The target is a bacterial protein containing a WYL domain. Its binding site combines strands bearing aromatic and charged side chains with neighboring loops.

Target sequence: MNQELLDAVKNRQVICFYYESLHREVEPHVYGVNAKGEEELWGYQTAGQSKSGRVPCWRLFEVSLVENLYLAGRTFPGPRPGFPGNRPPLDTILAEV

Starting nanobody (VHH): QVQLVESGGGLVQAGGSLRLSCAASGFTVSLQIMAWYRQAPGKEREWVAAINPGDGSTRYADSVKGRFTISRDNAKNTVYLQMNSLKPEDTAVYYCNVFLEVTRGEYDLYWGQGTQVTVSA

Here is the predicted structure of the unmutated complex.
């Protein structure tokens, strides 16, 4: 369990991290565990890079592959409109905005 | 090239039925979480229904439970929304969407262009 990520979701703090060597700026909305026991971050990527080139975009990230996570130093107001009900199923919700 | 094309919308009287289709290309619908959303005039887009990969288990928004059914046809690579007992408040543009893996453990959200459903009193 990543405590910094859990706190960022609960406190609506924007986070930055590297994923597949690309810098990501994300509004973290859900932190949870799937049926395979893998920790996942569901968030809205507002800035940085992506393999698809699509930014901003709703994204799911496997937390074990998140590197160098830090707080961006600002908050976001709350769940974005259209916060989707079709995110991959999570067996356990650790934090949700 | 990922593409989602919704169809089957139209004008229908309250109490009537419509079946929407979401034809997909560039990925296999049975391997992905597929969902329907709708957006009424002046409102935010809202989730309606989802179907899981594999076993095809389904989830619905409370406002449509018992009236709407999401399903898929794997041979046609198409997802459906059967809408029964339609009400004027179901009037909206209906969109399908999918999460697709773009790299290891990372998934992006894709949308179709939408199809209009209008339910008259």
């Amino acid at each position: 369990m990543n405590q910094e990520l859990l706190d960022a979701v609960k406190n609506r703090q924007v986070i930055c991290f590297y994923y597949e060597s690309l810098h990501r700026e994300v509004e973290p909305h859900v932190y949870g565990v799937n049926a395979k026991g893998e920790e996942e971050l569901w968030g809205y990527q507002t800035a940085g890079q992506s393999k698809s080139g699509r930014v901003p975009c709703w994204r799911l990230f496997e937390v074990s592959l998140v590197e160098n996570l830090y707080l961006a130093g600002r908050t976001f107001p709350g769940p974005r409109p259209g916060f989707p009900g079709n995110r991959p199923p999570l067996d356990t919700i650790l934090a949700e905005v | 090239q990922v593409q989602l094309v919704e169809s089957g919308g139209g004008l229908v009287q309250a109490g009537g039925s419509l079946r929407l289709s979401c034809a997909a290309s560039g990925f296999t619908v049975s391997l992905q979480i597929m969902a329907w959303y709708r957006q009424a005039p002046g409102k935010e887009r809202e989730w309606v229904a989802a179907i899981n990969p594999g076993d095809g288990s389904t989830r619905y928004a409370d406002s449509v439970k018992g009236r709407f059914t999401i399903s898929r046809d794997n041979a046609k690579n198409t997802v459906y929304l059967q809408m029964n007992s339609l009400k004027p408040e179901d009037t909206a543009v209906y969109y399908c969407n999918v999460f697709l893996e773009v790299t290891r453990g990372e998934y992006d959200l894709y949308w179709g262009q939408g199809t209009q459903v209008t339910v008259s009193a």

All structures and binding effects described here are computed, not measured. Numbering is sequential along each chain, and every mutation is in the binder.

Initially, the binder's third complementarity-determining region (CDR3) supplies nearly all contacts, including backbone pairing with target W58, L60 and E62. Each trial modifies the incumbent, the best design so far.

## Trial 1: Positions 33, 59, 97

The mutations are I to F at position 33 (CDR1), R to I at 59 (CDR2) and N to S at 97 (CDR3). I33 grazes target P88; the others lack steady contacts. Predicted binding versus the incumbent: about equivalent. F33 packs against target P88 and P89 without evident net benefit, and the starting design stays.

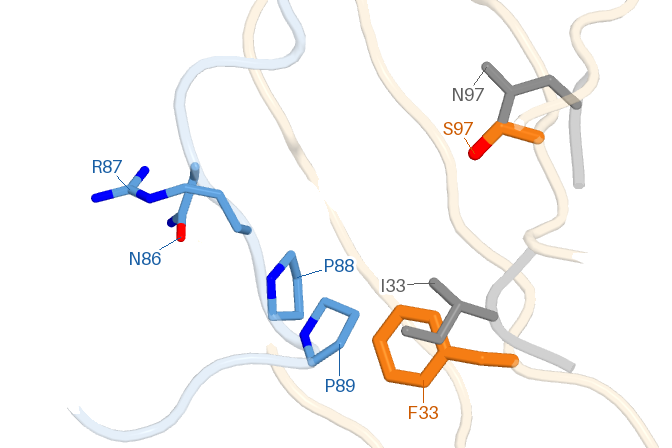
I to F at 33 and N to S at 97 (old gray, new orange), with target P88 and P89 (blue). These views use one predicted model apiece and draw its polar contacts as dashes; only those that persist from model to model count as bonds in the text.

## Trial 2: Positions 107, 108, 110

CDR3 receives Y to P at position 107, D to E at 108 and Y to F at 110. Y107 pairs backbones with target L60, D108 forms salt bridges with target R54 and R59, and Y110 rests against R54. According to the prediction, the variant binds far worse than the incumbent. No reliable pose emerges, plausibly because proline lacks the amide hydrogen used in strand pairing.

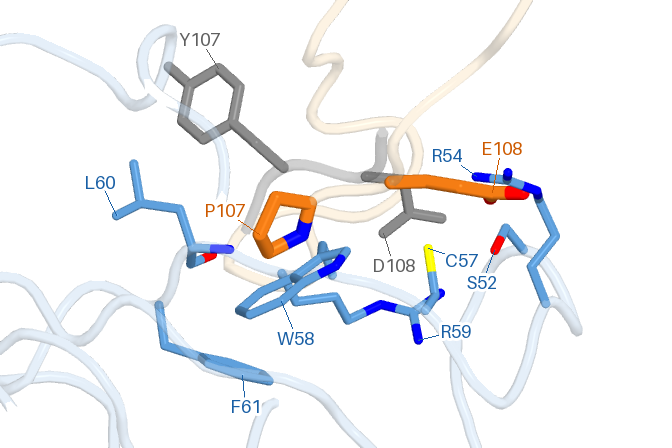
D to E at 108 and Y to P at 107, overlaid on the earlier pose, with target R59 and L60.

## Trial 3: Positions 32, 109

This trial combines Q to Y at position 32 (CDR1) with L to S at 109 (CDR3). Q32 has no steady partner, while L109 packs against target W58 and makes backbone hydrogen bonds to it and R54. Taken together, the mutations appear to disfavor modelled binding. S109 only brushes those residues, suggesting that serine gives up contacts without replacing them.

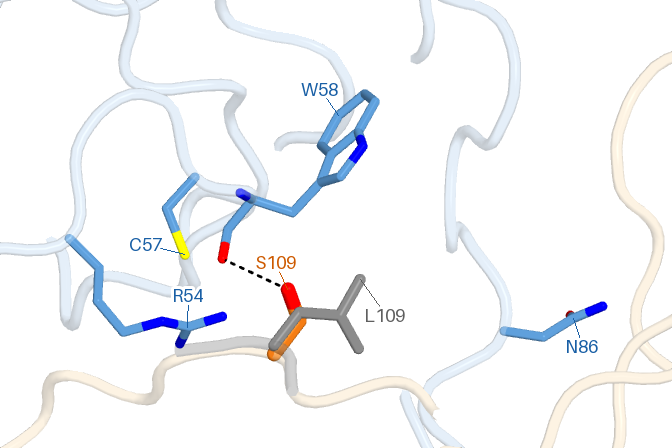
L to S at 109, with target R54 and W58.

## Trial 4: Positions 99, 107

The CDR3 mutations are F to W at position 99 and Y to E at 107. The original rings lie against target W42 and L60, respectively. For this variant, binding is expected to deteriorate sharply. Its placement is uncertain, but charged glutamate may be a poor partner for hydrophobic L60.

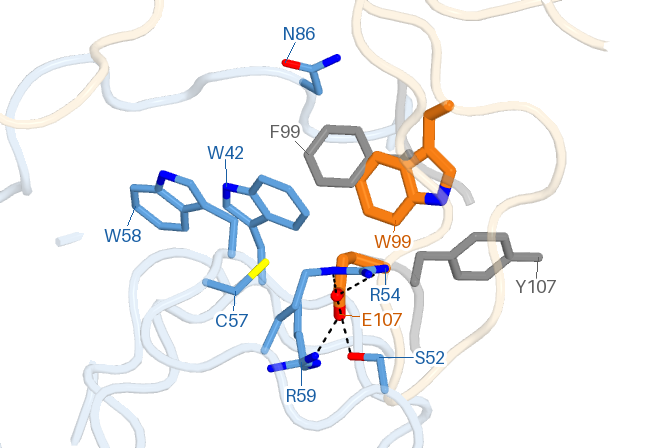
F to W at 99 and Y to E at 107, with target W42 and W58.

## Trial 5: Positions 99, 110

F to I at position 99 accompanies Y to P at 110, replacing rings that touch target W42 and R54, respectively. Predicted binding versus the incumbent: much weaker. No dependable complex results. Proline may distort CDR3, although isoleucine could also contribute.

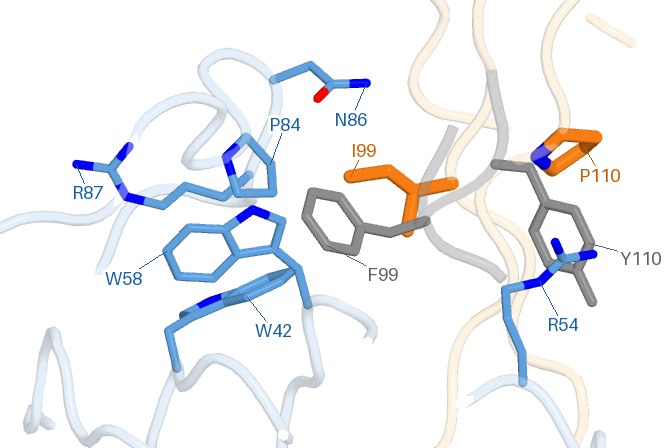
F to I at 99 and Y to P at 110, with target W42 and R54.

## Trial 6: Positions 107, 110

Y to D at position 107 and Y to Q at 110 replace the tyrosines lying against target L60 and R54. According to the prediction, this variant binds far worse. It cannot be placed reliably, perhaps because smaller polar groups cannot reproduce the rings' packing.

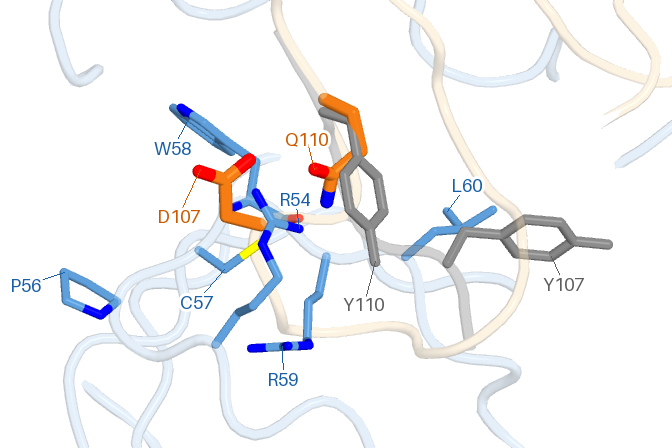
Y to D at 107 and Y to Q at 110, overlaid on the earlier pose, with target R54 and L60.

## Trial 7: Positions 105, 108

CDR3 takes G to M at position 105 and D to R at 108. The G105 backbone hydrogen-bonds to target Y19 and E62, while D108 engages target S52, R54 and R59. Together, the mutations appear to disfavor computed binding. The pose shifts: M105 pairs with target L60, and R108 has no steady contact. Repulsion from the target arginines is a likely contributor.

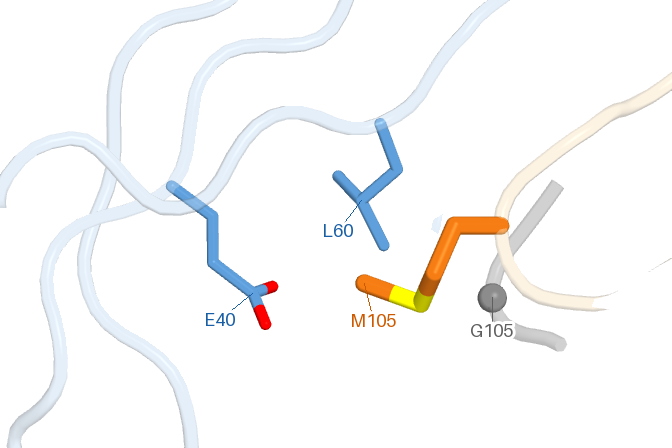
G to M at 105, the old binder overlaid on the new pose, with target E40 and L60.

## Trial 8: Positions 31, 32

L to S at position 31 and Q to L at 32 alter CDR1 residues without steady contacts. Predicted binding persists roughly unchanged. Neither new residue engages the target, and gains elsewhere, including a salt bridge from binder R104 to target E20, do not displace the incumbent.

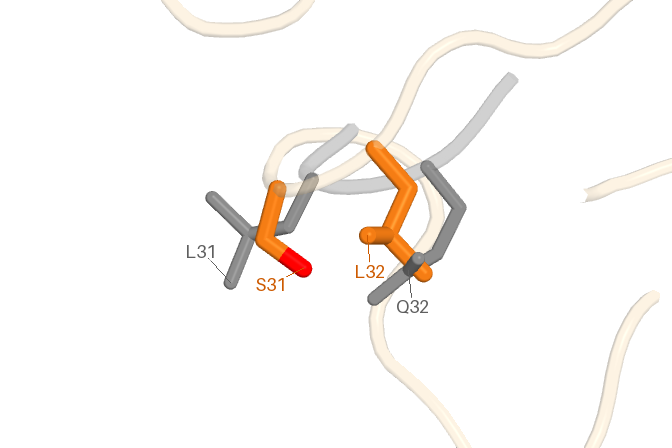
L to S at 31 and Q to L at 32, with no target residue close enough to draw.

## Trial 9: Positions 52, 108

N to F at position 52 (CDR2) joins D to R at 108. N52 has no steady partner, whereas D108 pairs with target R54 and R59. Predicted binding versus the incumbent: much weaker. No credible pose is found. Charge reversal is again suspect, though phenylalanine's effect cannot be separated.

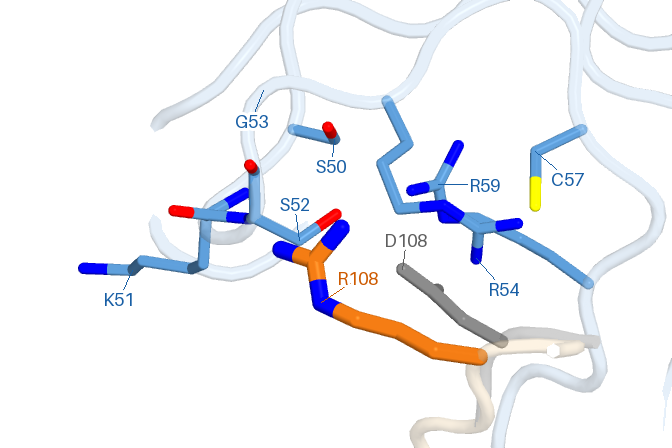
D to R at 108, overlaid on the earlier pose, with target R54 and R59.

## Trial 10: Position 109

The sole mutation is L to F at position 109, where leucine packs against target W58. According to the prediction, the variant binds far worse. Its pose is unresolved; a rigid, bulky ring may not fit here.

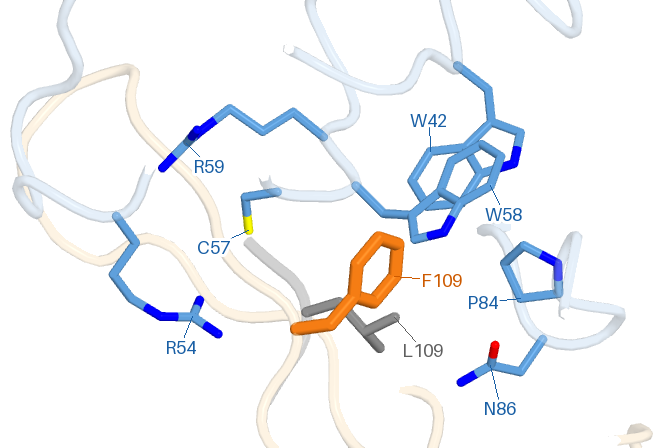
L to F at 109, overlaid on the earlier pose, with target W42 and W58.

## Trial 11: Positions 97, 110

The mutations are N to D at position 97, which lacks steady contacts, and Y to G at 110, which touches target R54. As a pair, they appear to disfavor modelled binding. Neither replacement holds a contact, and binder L109 loses target W58, suggesting that glycine loosens this stretch.

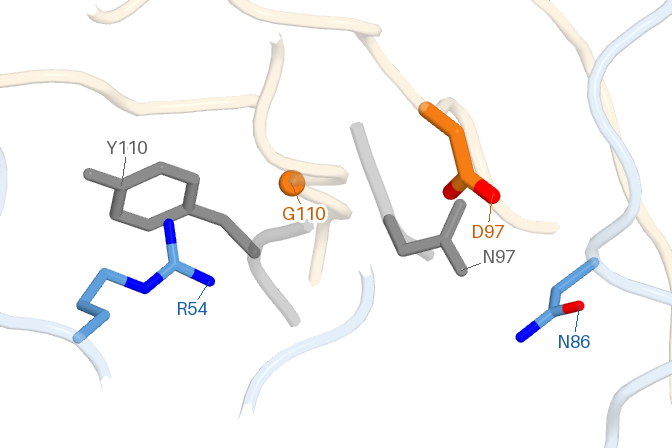
Y to G at 110 and N to D at 97, with target R54 and N86.

## Trial 12: Positions 99, 103, 108

CDR3 receives F to W at position 99, T to S at 103 and D to E at 108. F99 touches target W42, T103 target E20 and K51, and D108 target S52, R54, C57 and R59. For this variant, binding is expected to improve, and it becomes the incumbent.

W99 packs against target W58, R59 and L60, S103 makes only glancing contacts, and the longer E108 preserves aspartate's salt bridges. No single mutation earns the credit. Since W99 and E108 are tolerated here, their companion mutations probably explain trials 2 and 4.

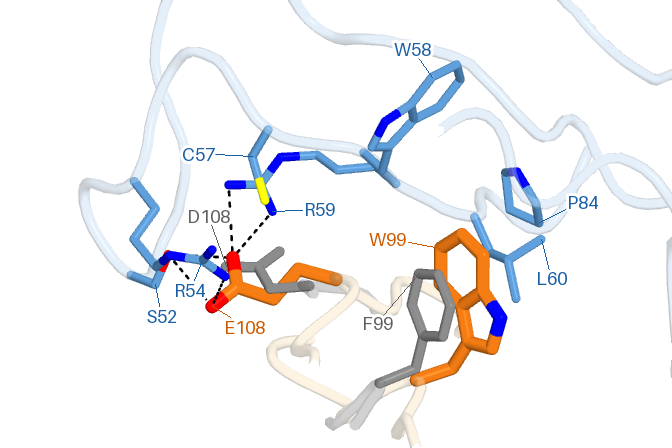
D to E at 108 and F to W at 99, with target R54, W58 and R59.

## Trial 13: Positions 99, 104, 108

The CDR3 mutations are W to Y at position 99, R to L at 104 and E to Q at 108. W99 and E108 hold the contacts just described, and R104 touches target Y19 and L65. Predicted binding versus the incumbent: weaker. In a different pose, Y99 reaches target W42, W58, G82 and N86, while L104 and Q108 merely skim the surface. Neutralizing position 108 probably removes an electrostatic anchor.

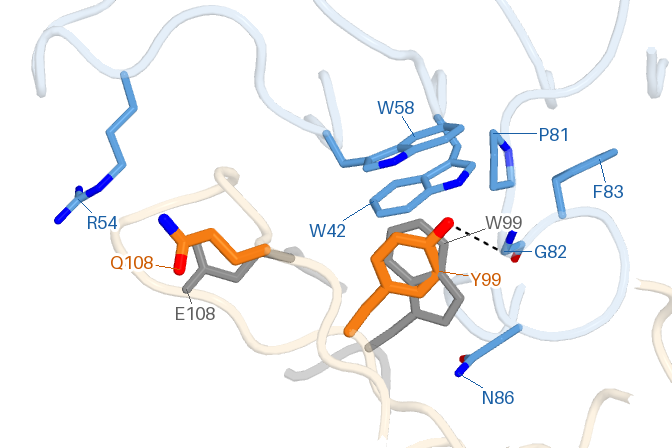
W to Y at 99 and E to Q at 108, the old binder overlaid on the new pose, with target W42 and R54.

## Trial 14: Positions 52, 109

N to L at position 52 accompanies L to Q at 109. N52 lacks steady contacts, and L109 packs and pairs backbones with target W58. According to the prediction, the variant binds better, and both mutations are kept.

Q109 hydrogen-bonds to the backbone of target N86, and L52 grazes target A35. Binder Y37 and A50 gain packing against target N86 and P89, respectively. Flexible, polar glutamine may compensate for leaving W58 by reaching a new partner, though its contribution is not isolated.

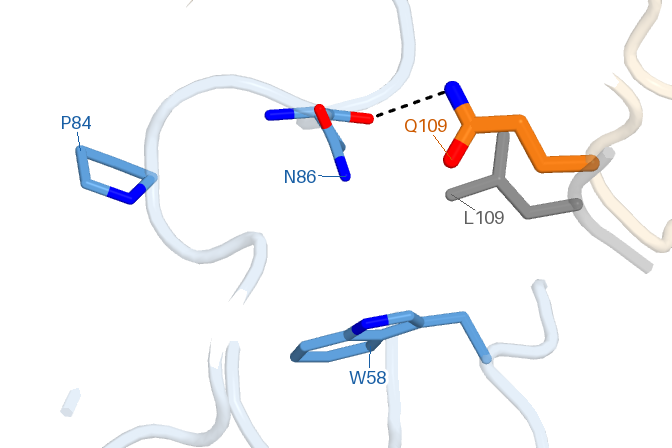
L to Q at 109, with target W58 and N86.

## Trial 15: Positions 99, 104, 105

The mutations are W to H at position 99, R to I at 104 and G to D at 105. W99 now touches target W42, L60 and P88; R104 contacts target Y19 and L65, and G105 target Y19 and E62. Taken together, the mutations appear to disfavor computed binding strongly. Without a trustworthy pose the cause is unclear, although aspartate might repel E62.

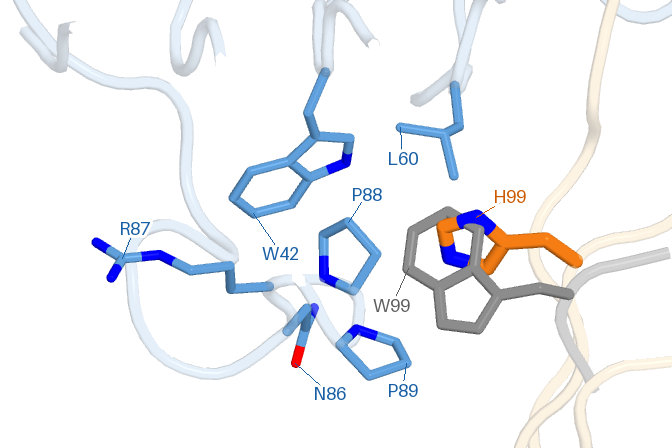
W to H at 99, overlaid on the earlier pose, with target W42 and P88.

## Trial 16: Position 99

W to L at position 99 replaces the ring touching target W42, L60 and P88. For this variant, binding is expected to improve greatly, and the mutation is kept. L99 retains W42 and P88, and binder Q109 gains packing against W42. The smaller hydrophobic side chain probably lets its neighbors fit more closely.

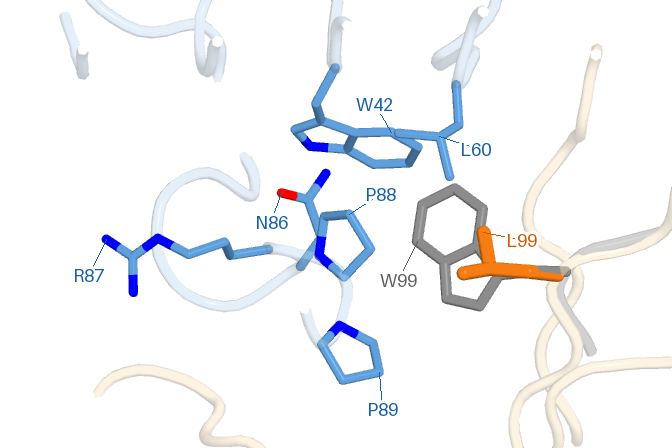
W to L at 99, with target W42, L60 and P88.

## The resulting design

The best design, predicted to bind far better than the start, carries N to L at position 52, F to L at 99, T to S at 103, D to E at 108 and L to Q at 109.

Final sequence: QVQLVESGGGLVQAGGSLRLSCAASGFTVSLQIMAWYRQAPGKEREWVAAILPGDGSTRYADSVKGRFTISRDNAKNTVYLQMNSLKPEDTAVYYCNVLLEVSRGEYEQYWGQGTQVTVSA

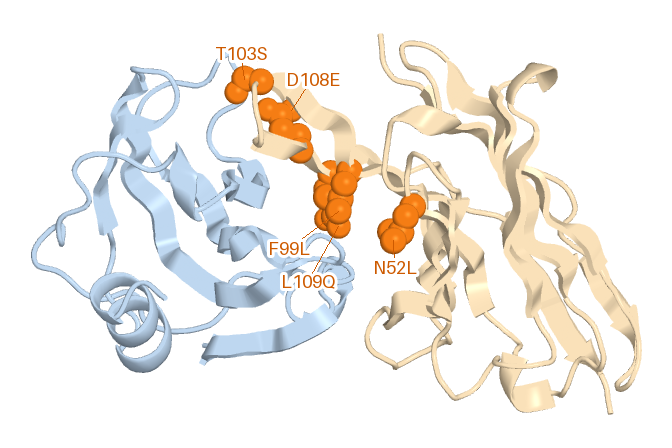
The final complex, target pale blue and binder pale orange, with mutated side chains as orange spheres.

The predictions favor a CDR3 that pairs backbones with target L60 and E62 and offers acids to the arginines: binder E106 to target R24 and R59, and E108 to target R54 and R59. They favor leucine at 99 against target W42 and P88, alongside glutamine at 109 reaching target N86. Binder framework residues Y37, R45, W47 and W111 add contacts along the target's G85 to P89 stretch.

Keeping binder G105, Y107 and Y110 also looks preferable, although that evidence comes from combined mutations. The predictions argue against phenylalanine at 109 and, less directly, against serine there, proline at 107 or 110, and losing the negative charge at 108.